The starting design is a helical, 78-residue minibinder that rests its fourth helix against exodeoxyribonuclease III from Alphaproteobacteria.

Target: MKVLSWNVNSIRVRKDQLLSVIKKENPDIICLQETKTINDLFPKETLEKKGYFIYVNGVQSYNGVAIISKFEANQISSHKFCNQNDARHIQANFKNFSIHSVYVPAGGDIPDIINNEKFDHKLKFLDEMAKFFKFNKNKINILCGDLNVSPNEDDVWSHKQLQNVVSHTKVEREKLSKIMDKGNFIDTTRMFLSPPDNVFTWWSYRSNNFKKNNRGRRLDHIWVTDHQRVKSINAKIMIETRSLPQPSDHVPISYEFKLG

Starting design: MLEEFKEELLRIMGPYLSEEEIKAVREVKTLKELEELMVVIMREAGKDGNQEYRPYRNFYMYKLYYRVREAIREEEAR

Backbone model:
Amino acid sequence: MKVLSWNVNSIRVRKDQLLSVIKKENPDIICLQETKTINDLFPKETLEKKGYFIYVNGVQSYNGVAIISKFEANQISSHKFCNQNDARHIQANFKNFSIHSVYVPAGGDIPDIINNEKFDHKLKFLDEMAKFFKFNKNKINILCGDLNVSPNEDDVWSHKQLQNVVSHTKVEREKLSKIMDKGNFIDTTRMFLSPPDNVFTWWSYRSNNFKKNNRGRRLDHIWVTDHQRVKSINAKIMIETRSLPQPSDHVPISYEFKLG
Amino acid sequence: MLEEFKEELLRIMGPYLSEEEIKAVREVKTLKELEELMVVIMREAGKDGNQEYRPYRNFYMYKLYYRVREAIREEEAR
Repeated sequence: MKVLSWNVNSIRVRKDQLLSVIKKENPDIICLQETKTINDLFPKETLEKKGYFIYVNGVQSYNGVAIISKFEANQISSHKFCNQNDARHIQANFKNFSIHSVYVPAGGDIPDIINNEKFDHKLKFLDEMAKFFKFNKNKINILCGDLNVSPNEDDVWSHKQLQNVVSHTKVEREKLSKIMDKGNFIDTTRMFLSPPDNVFTWWSYRSNNFKKNNRGRRLDHIWVTDHQRVKSINAKIMIETRSLPQPSDHVPISYEFKLG
Repeated sequence: MLEEFKEELLRIMGPYLSEEEIKAVREVKTLKELEELMVVIMREAGKDGNQEYRPYRNFYMYKLYYRVREAIREEEAR
């Protein structure tokens, strides 16, 4: 089974790029973030003709998450993190496992909860994730998304320059680690890619030459419950999508596994 | 601290390490030596043909490696 995660930065803008990625990668399940459209305007028709079931939680113009699956889900739900109906989570339950598409708040520009309500929101969102994803030995969860945190030094182009910048601060990294530990998750990228492998998933549009200077960050993650029935096969980062005309600032990532 | 890291490494990864790797871990005398040995082990794991446990070994090895690097920084900051 292959699961793909992608912050598309508008699905209507990236629809053709998504179809190209699907043709190349042939994923079974796709988790999208920043779809930026209401449910009725999500471009379903072409994907449905390819045999996909499409589950959406969207609002107009910002945020939005989706799950696109070759398999029909038994149950679909969305959690209102921080008691906000802002389209940041959707869950699909299948017979043997659950899939989550999550879009964690970016947190603004200032890592200071007093002077930046967006950063305060991000930290509270991460705290609630630790409770929501608490480990249950009878469940296998696959958590996909733009988690907007680079947890380790090798997840950013410069730890020294970024350690006090939103997405790589100590408090954010600690809260992300707590979610992983309390949920008994494994980071699928770090199963297959170690230092010095390039693991970046995001480059600012303001970067003039992202290939030359590689000033990226790892913001996108696929985590899987540490469970004896899960056999991990591969993980990939599709960096070439960042070079497309009108690209997303994020690239797709994938994880391949078998259930025993 | 060093001996605790070595014990954790052998407890988690020992079944997947060669006899030479296990001996090398036991002979380490400093946190910096452990860090360097773990880099070597991770690179050789990339060449290992046994794929069944390789992904989980790499993940847990990387988690412990990060904790060793943080411990080195704490020592150097004193």

Binder residues Pro55, Tyr56 and Phe59 cover a hydrophobic patch around target Met191, while Lys63, Arg69 and Arg73 pair with acidic side chains. All structures, gains and losses described here are computed, not measured. Below, residues belong to the binder unless marked as the target's.

## Variant 1

Tyr66 touches target Asn152 and hydrogen-bonds to target Arg173. Does p.Tyr66Glu weaken or strengthen predicted binding?

Prediction: It strengthens binding greatly and becomes the current lead. Glu66 lies near like charges, target Glu153 and Asp154, so its own contacts do not explain the gain. New contacts elsewhere may: Arg43, Tyr62 and Tyr65 reach target Asp197, Asp154 and Pro195, respectively.

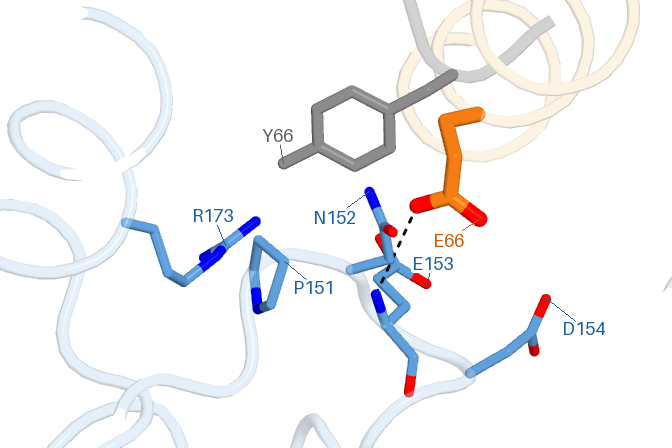
The p.Tyr66Glu site (old side chain gray, new orange), with target Asn152, Glu153, Asp154 and Arg173 in blue. These views use one predicted model apiece and draw its polar contacts as dashes; the text follows the consensus of the predictions, so the two can differ.

## Variant 2

Tyr62 sits against target Asn152, Arg190 and Pro195, hydrogen-bonding to target Asp154 and Arg190. Is p.Tyr62Met a weaker or stronger predicted partner?

Prediction: Weaker, it appears. Met62 touches target Arg190, Ser194 and Pro195, but Arg43 loses its salt bridge. Methionine also lacks tyrosine's hydrogen-bonding hydroxyl, a likely cost.

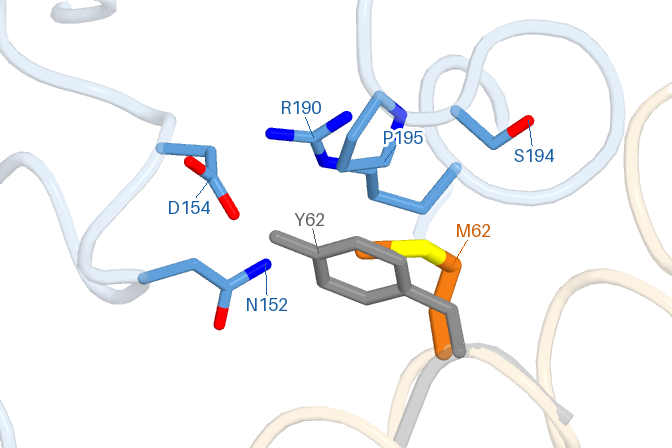
Mutation p.Tyr62Met beside target Asp154, Arg190 and Pro195.

## Variant 3

Pro55 touches target Met191, Phe59 covers target Met180, Ile186 and Asp187, and Arg69 pairs with target Glu153 and Asp154. Does combining p.Pro55Tyr, p.Phe59Met and p.Arg69His outperform the current lead?

Prediction: No, it underperforms badly, with no reliable docking. Crowding or lost salt bridges could contribute, but the mutations cannot be judged separately.

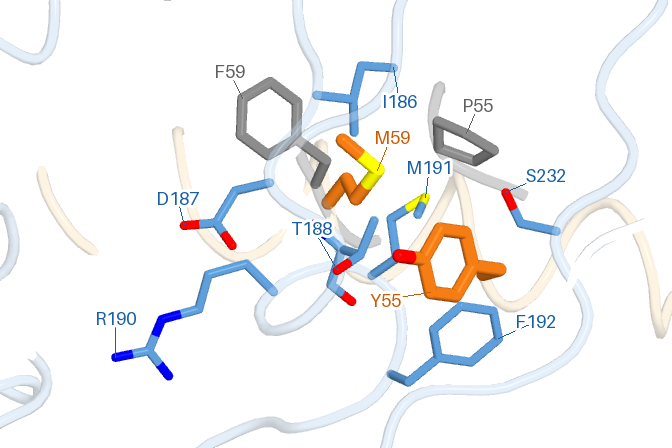
Mutations p.Phe59Met and p.Pro55Tyr, overlaid on the earlier pose, near target Ile186, Met191 and Phe192.

## Variant 4

Asn50 and Tyr53 make no lasting target contact, whereas Tyr62 hydrogen-bonds to target Asp154 and Arg190. Do p.Asn50Arg, p.Tyr53His and p.Tyr62Arg together weaken or strengthen modelled binding?

Prediction: They weaken it sharply, leaving the binder's placement uncertain. One possible cause is repulsion between Arg62 and target Arg190.

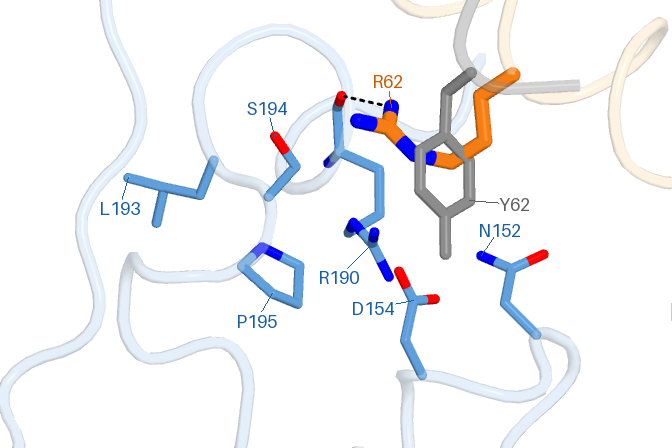
Mutation p.Tyr62Arg among target Asn152, Asp154 and Arg190.

## Variant 5

Phe59 rests on target Met180, Ile186 and Asp187. Is p.Phe59Pro expected to be a weaker or stronger partner?

Prediction: Much weaker, with no dependable pose. Proline removes the aromatic ring and probably distorts the interface helix.

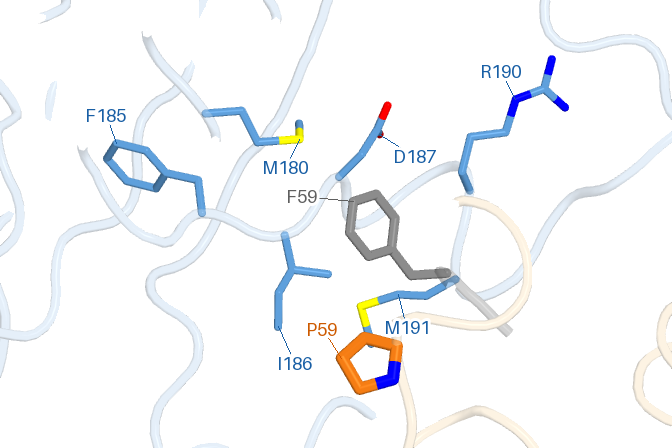
Mutation p.Phe59Pro facing target Met180, Ile186 and Met191.

## Variant 6

Arg73 lies against target Glu153 and forms a salt bridge with it. Does p.Arg73Ile outperform the current lead?

Prediction: No, it falls far behind. Ile73 only grazes that glutamate, suggesting that arginine's reach and positive charge matter here.

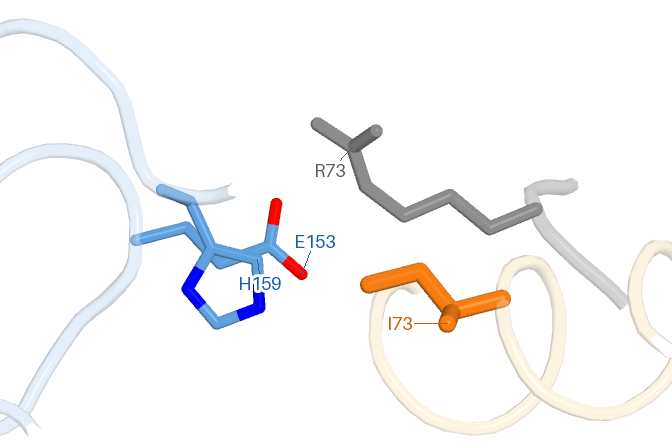
Mutation p.Arg73Ile near target Glu153 and His159.

## Variant 7

Glu44 and Glu52 have no stable target contact, and Gln51 just brushes target Ser232. Do p.Glu44Ser, p.Gln51Val and p.Glu52Asp weaken or strengthen computed binding?

Prediction: They strengthen it, and all three join the current lead. Asp52 lightly touches target Lys231, while Ser44 and Val51 stay unengaged. Arg43 gains a hydrogen bond to target Ser194, so the benefit may be indirect.

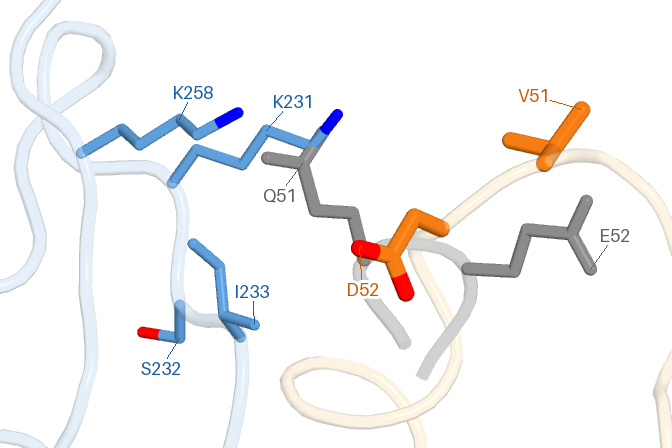
Mutations p.Glu52Asp and p.Gln51Val beside target Lys231, Ser232 and Ile233.

## Variant 8

Val39 touches target Pro195, Arg43 grips the target loop from Ser194 to Asp197, and Phe59 covers the hydrophobic patch. Do p.Val39Tyr, p.Arg43Leu and p.Phe59Met make a weaker or stronger predicted partner?

Prediction: Far weaker, and no convincing complex emerges. Leucine cannot reproduce arginine's side-chain hydrogen bonds or salt bridge, though any of the mutations could be responsible.

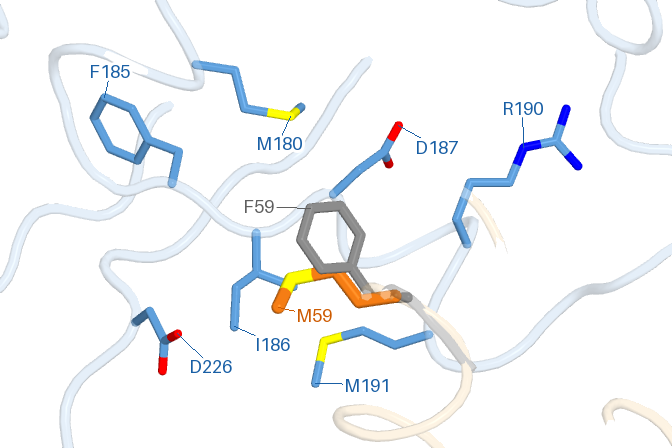
Mutation p.Phe59Met, superimposed on the earlier pose, with target Met180, Ile186 and Met191.

## Variant 9

Phe59 contacts target Met180, Ile186, Asp187 and Met191. Does p.Phe59Val outperform the current lead?

Prediction: No, it underperforms. Val59 retains only target Ile186 and Met191. Although Glu66 gains a hydrogen bond to target Asn152, valine seems too small to fill the patch.

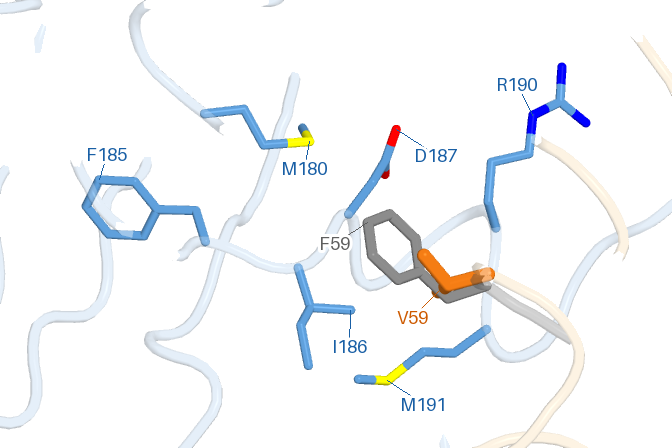
Mutation p.Phe59Val against target Met180, Ile186 and Met191.

## Variant 10

Alongside Phe59 on the hydrophobic patch, Tyr60 hydrogen-bonds to target Asp226 and Lys63 pairs with target Asp181. Do p.Phe59Val, p.Tyr60Arg and p.Lys63Tyr weaken or strengthen predicted binding?

Prediction: They weaken it severely, and docking becomes unreliable. The drop exceeds that of p.Phe59Val alone, so disrupting the neighboring polar contacts probably adds harm.

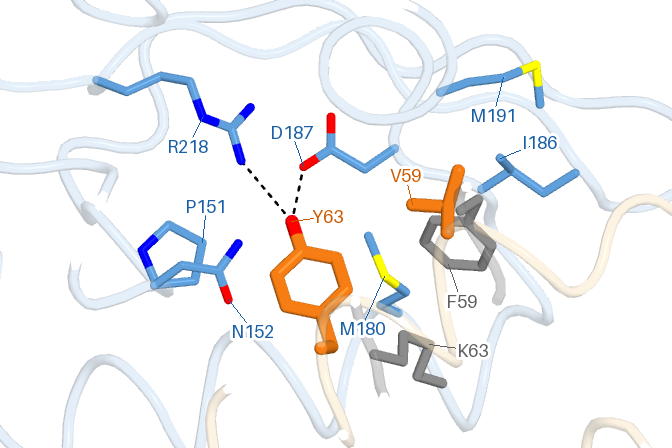
Mutations p.Phe59Val and p.Lys63Tyr near target Asn152, Met180 and Ile186.

## Variant 11

Glu66, though near target Asp154, touches target Asn152 and hydrogen-bonds to the backbone of target Glu153. Is p.Glu66Phe a weaker or stronger modelled partner?

Prediction: Weaker, it seems. Phe66 keeps only the asparagine contact, while Met42 and Arg43 each lose an interaction with target Ser194. Since tyrosine also trails glutamate, aromatic rings may suit this polar spot poorly.

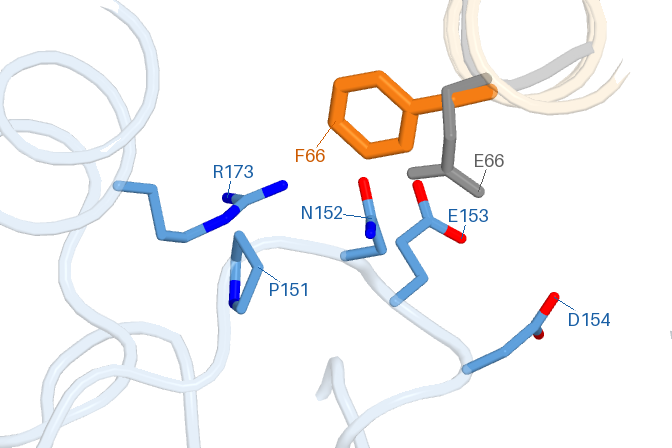
Mutation p.Glu66Phe beside target Asn152, Glu153 and Asp154.

## Variant 12

Arg43 holds the target loop around Pro196, and Pro55 touches target Met191 and Phe192. Tyr56 contacts target Ile186, Met191 and the Val230 backbone. Does combining p.Arg43Tyr, p.Pro55Ala and p.Tyr56Asn outperform the current lead?

Prediction: No, it underperforms. Tyr43 leans on target Pro196 and Asp197, Ala55 on target Phe192, and Asn56 on target Ile186. Lost polar bonds and packing may outweigh new hydrogen bonds from Asn58 and Glu66.

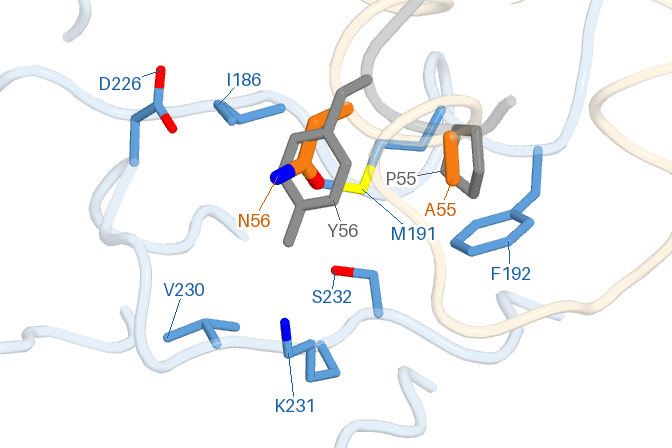
Mutations p.Tyr56Asn and p.Pro55Ala with target Ile186, Met191 and Phe192.

## Variant 13

Pro55 sits against target Met191 and Phe192. Does p.Pro55Ala alone weaken or strengthen computed binding?

Prediction: It strengthens binding and enters the current lead. Ala55 keeps both contacts, Val51 reaches target Phe192 and Ile233, and Asp52 hydrogen-bonds to the backbone of target Ser232. Alanine probably lets the helix settle better, and the previous loss likely came from its companion mutations.

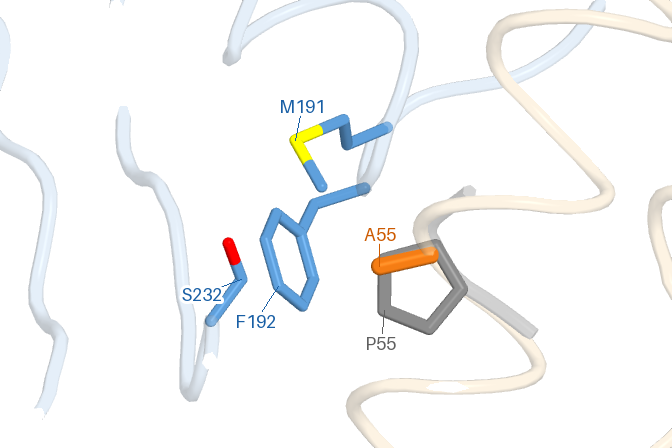
Mutation p.Pro55Ala facing target Met191, Phe192 and Ser232.

## Variant 14

Ala55 touches target Met191 and Phe192, Tyr62 bonds to target Asp154 and Arg190, and Arg73 pairs with target Glu153. Do p.Ala55Met, p.Tyr62Gly and p.Arg73Lys make a weaker or stronger predicted partner?

Prediction: Much weaker, without a trustworthy pose. Glycine removes tyrosine's contacts and may loosen the helix, but its effect is not isolated.

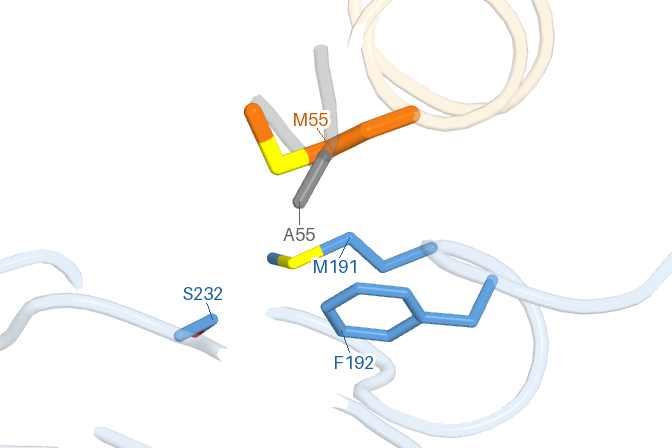
Mutation p.Ala55Met near target Met191, Phe192 and Ser232.

## Variant 15

Met13 and Asn50 lack persistent target contacts, while Tyr56 rests on target Ile186 and Met191. Does combining p.Met13Val, p.Asn50Asp and p.Tyr56Arg outperform the current lead?

Prediction: Yes, it outperforms, and all three are kept. Arg56 forms a salt bridge with target Asp226 and hydrogen-bonds to the backbones of target His227 and Val230. These bonds plausibly outweigh lost packing on target Met191, though Val13 and Asp50 could contribute from outside the interface.

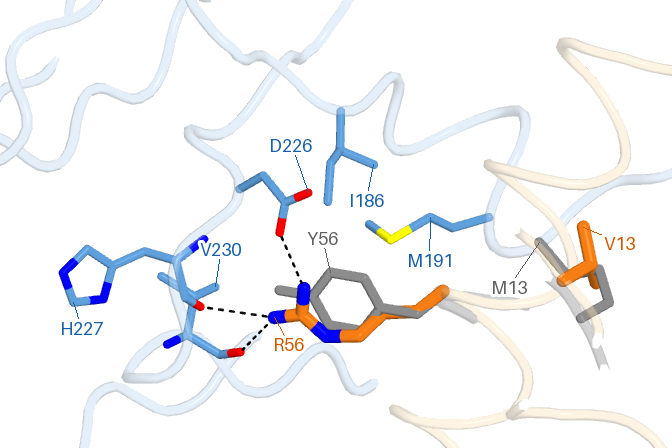
Mutations p.Tyr56Arg and p.Met13Val, with target Asp226, His227 and Val230.

## What the target wants

The best design combines variants 1, 7, 13 and 15 and is predicted to bind far better than the start.

Final design: MLEEFKEELLRIVGPYLSEEEIKAVREVKTLKELEELMVVIMRSAGKDGDVDYRARRNFYMYKLYERVREAIREEEAR

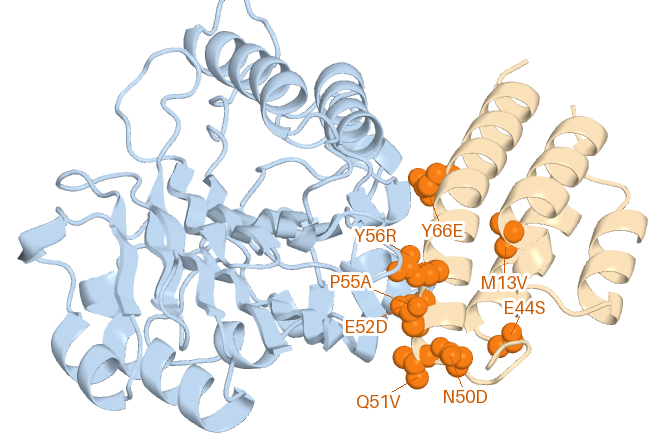
The final complex, with the target pale blue, the binder pale orange and changed side chains as orange spheres.

The predictions favor an interface centered on the fourth helix: large, hydrophobic Phe59 against target Met180 and Ile186, small Ala55 against target Met191 and Phe192, and Tyr62 supplying both a ring and a hydroxyl near target Arg190. Around them, positive Arg43, Arg56, Lys63, Arg69 and Arg73 meet target carboxylates, although only Arg73 is tested alone.

They also favor glutamate over aromatics at position 66, and argue against proline at 55 or 59, shrinking Phe59, and giving up the polar bonds of Tyr62 or Arg73.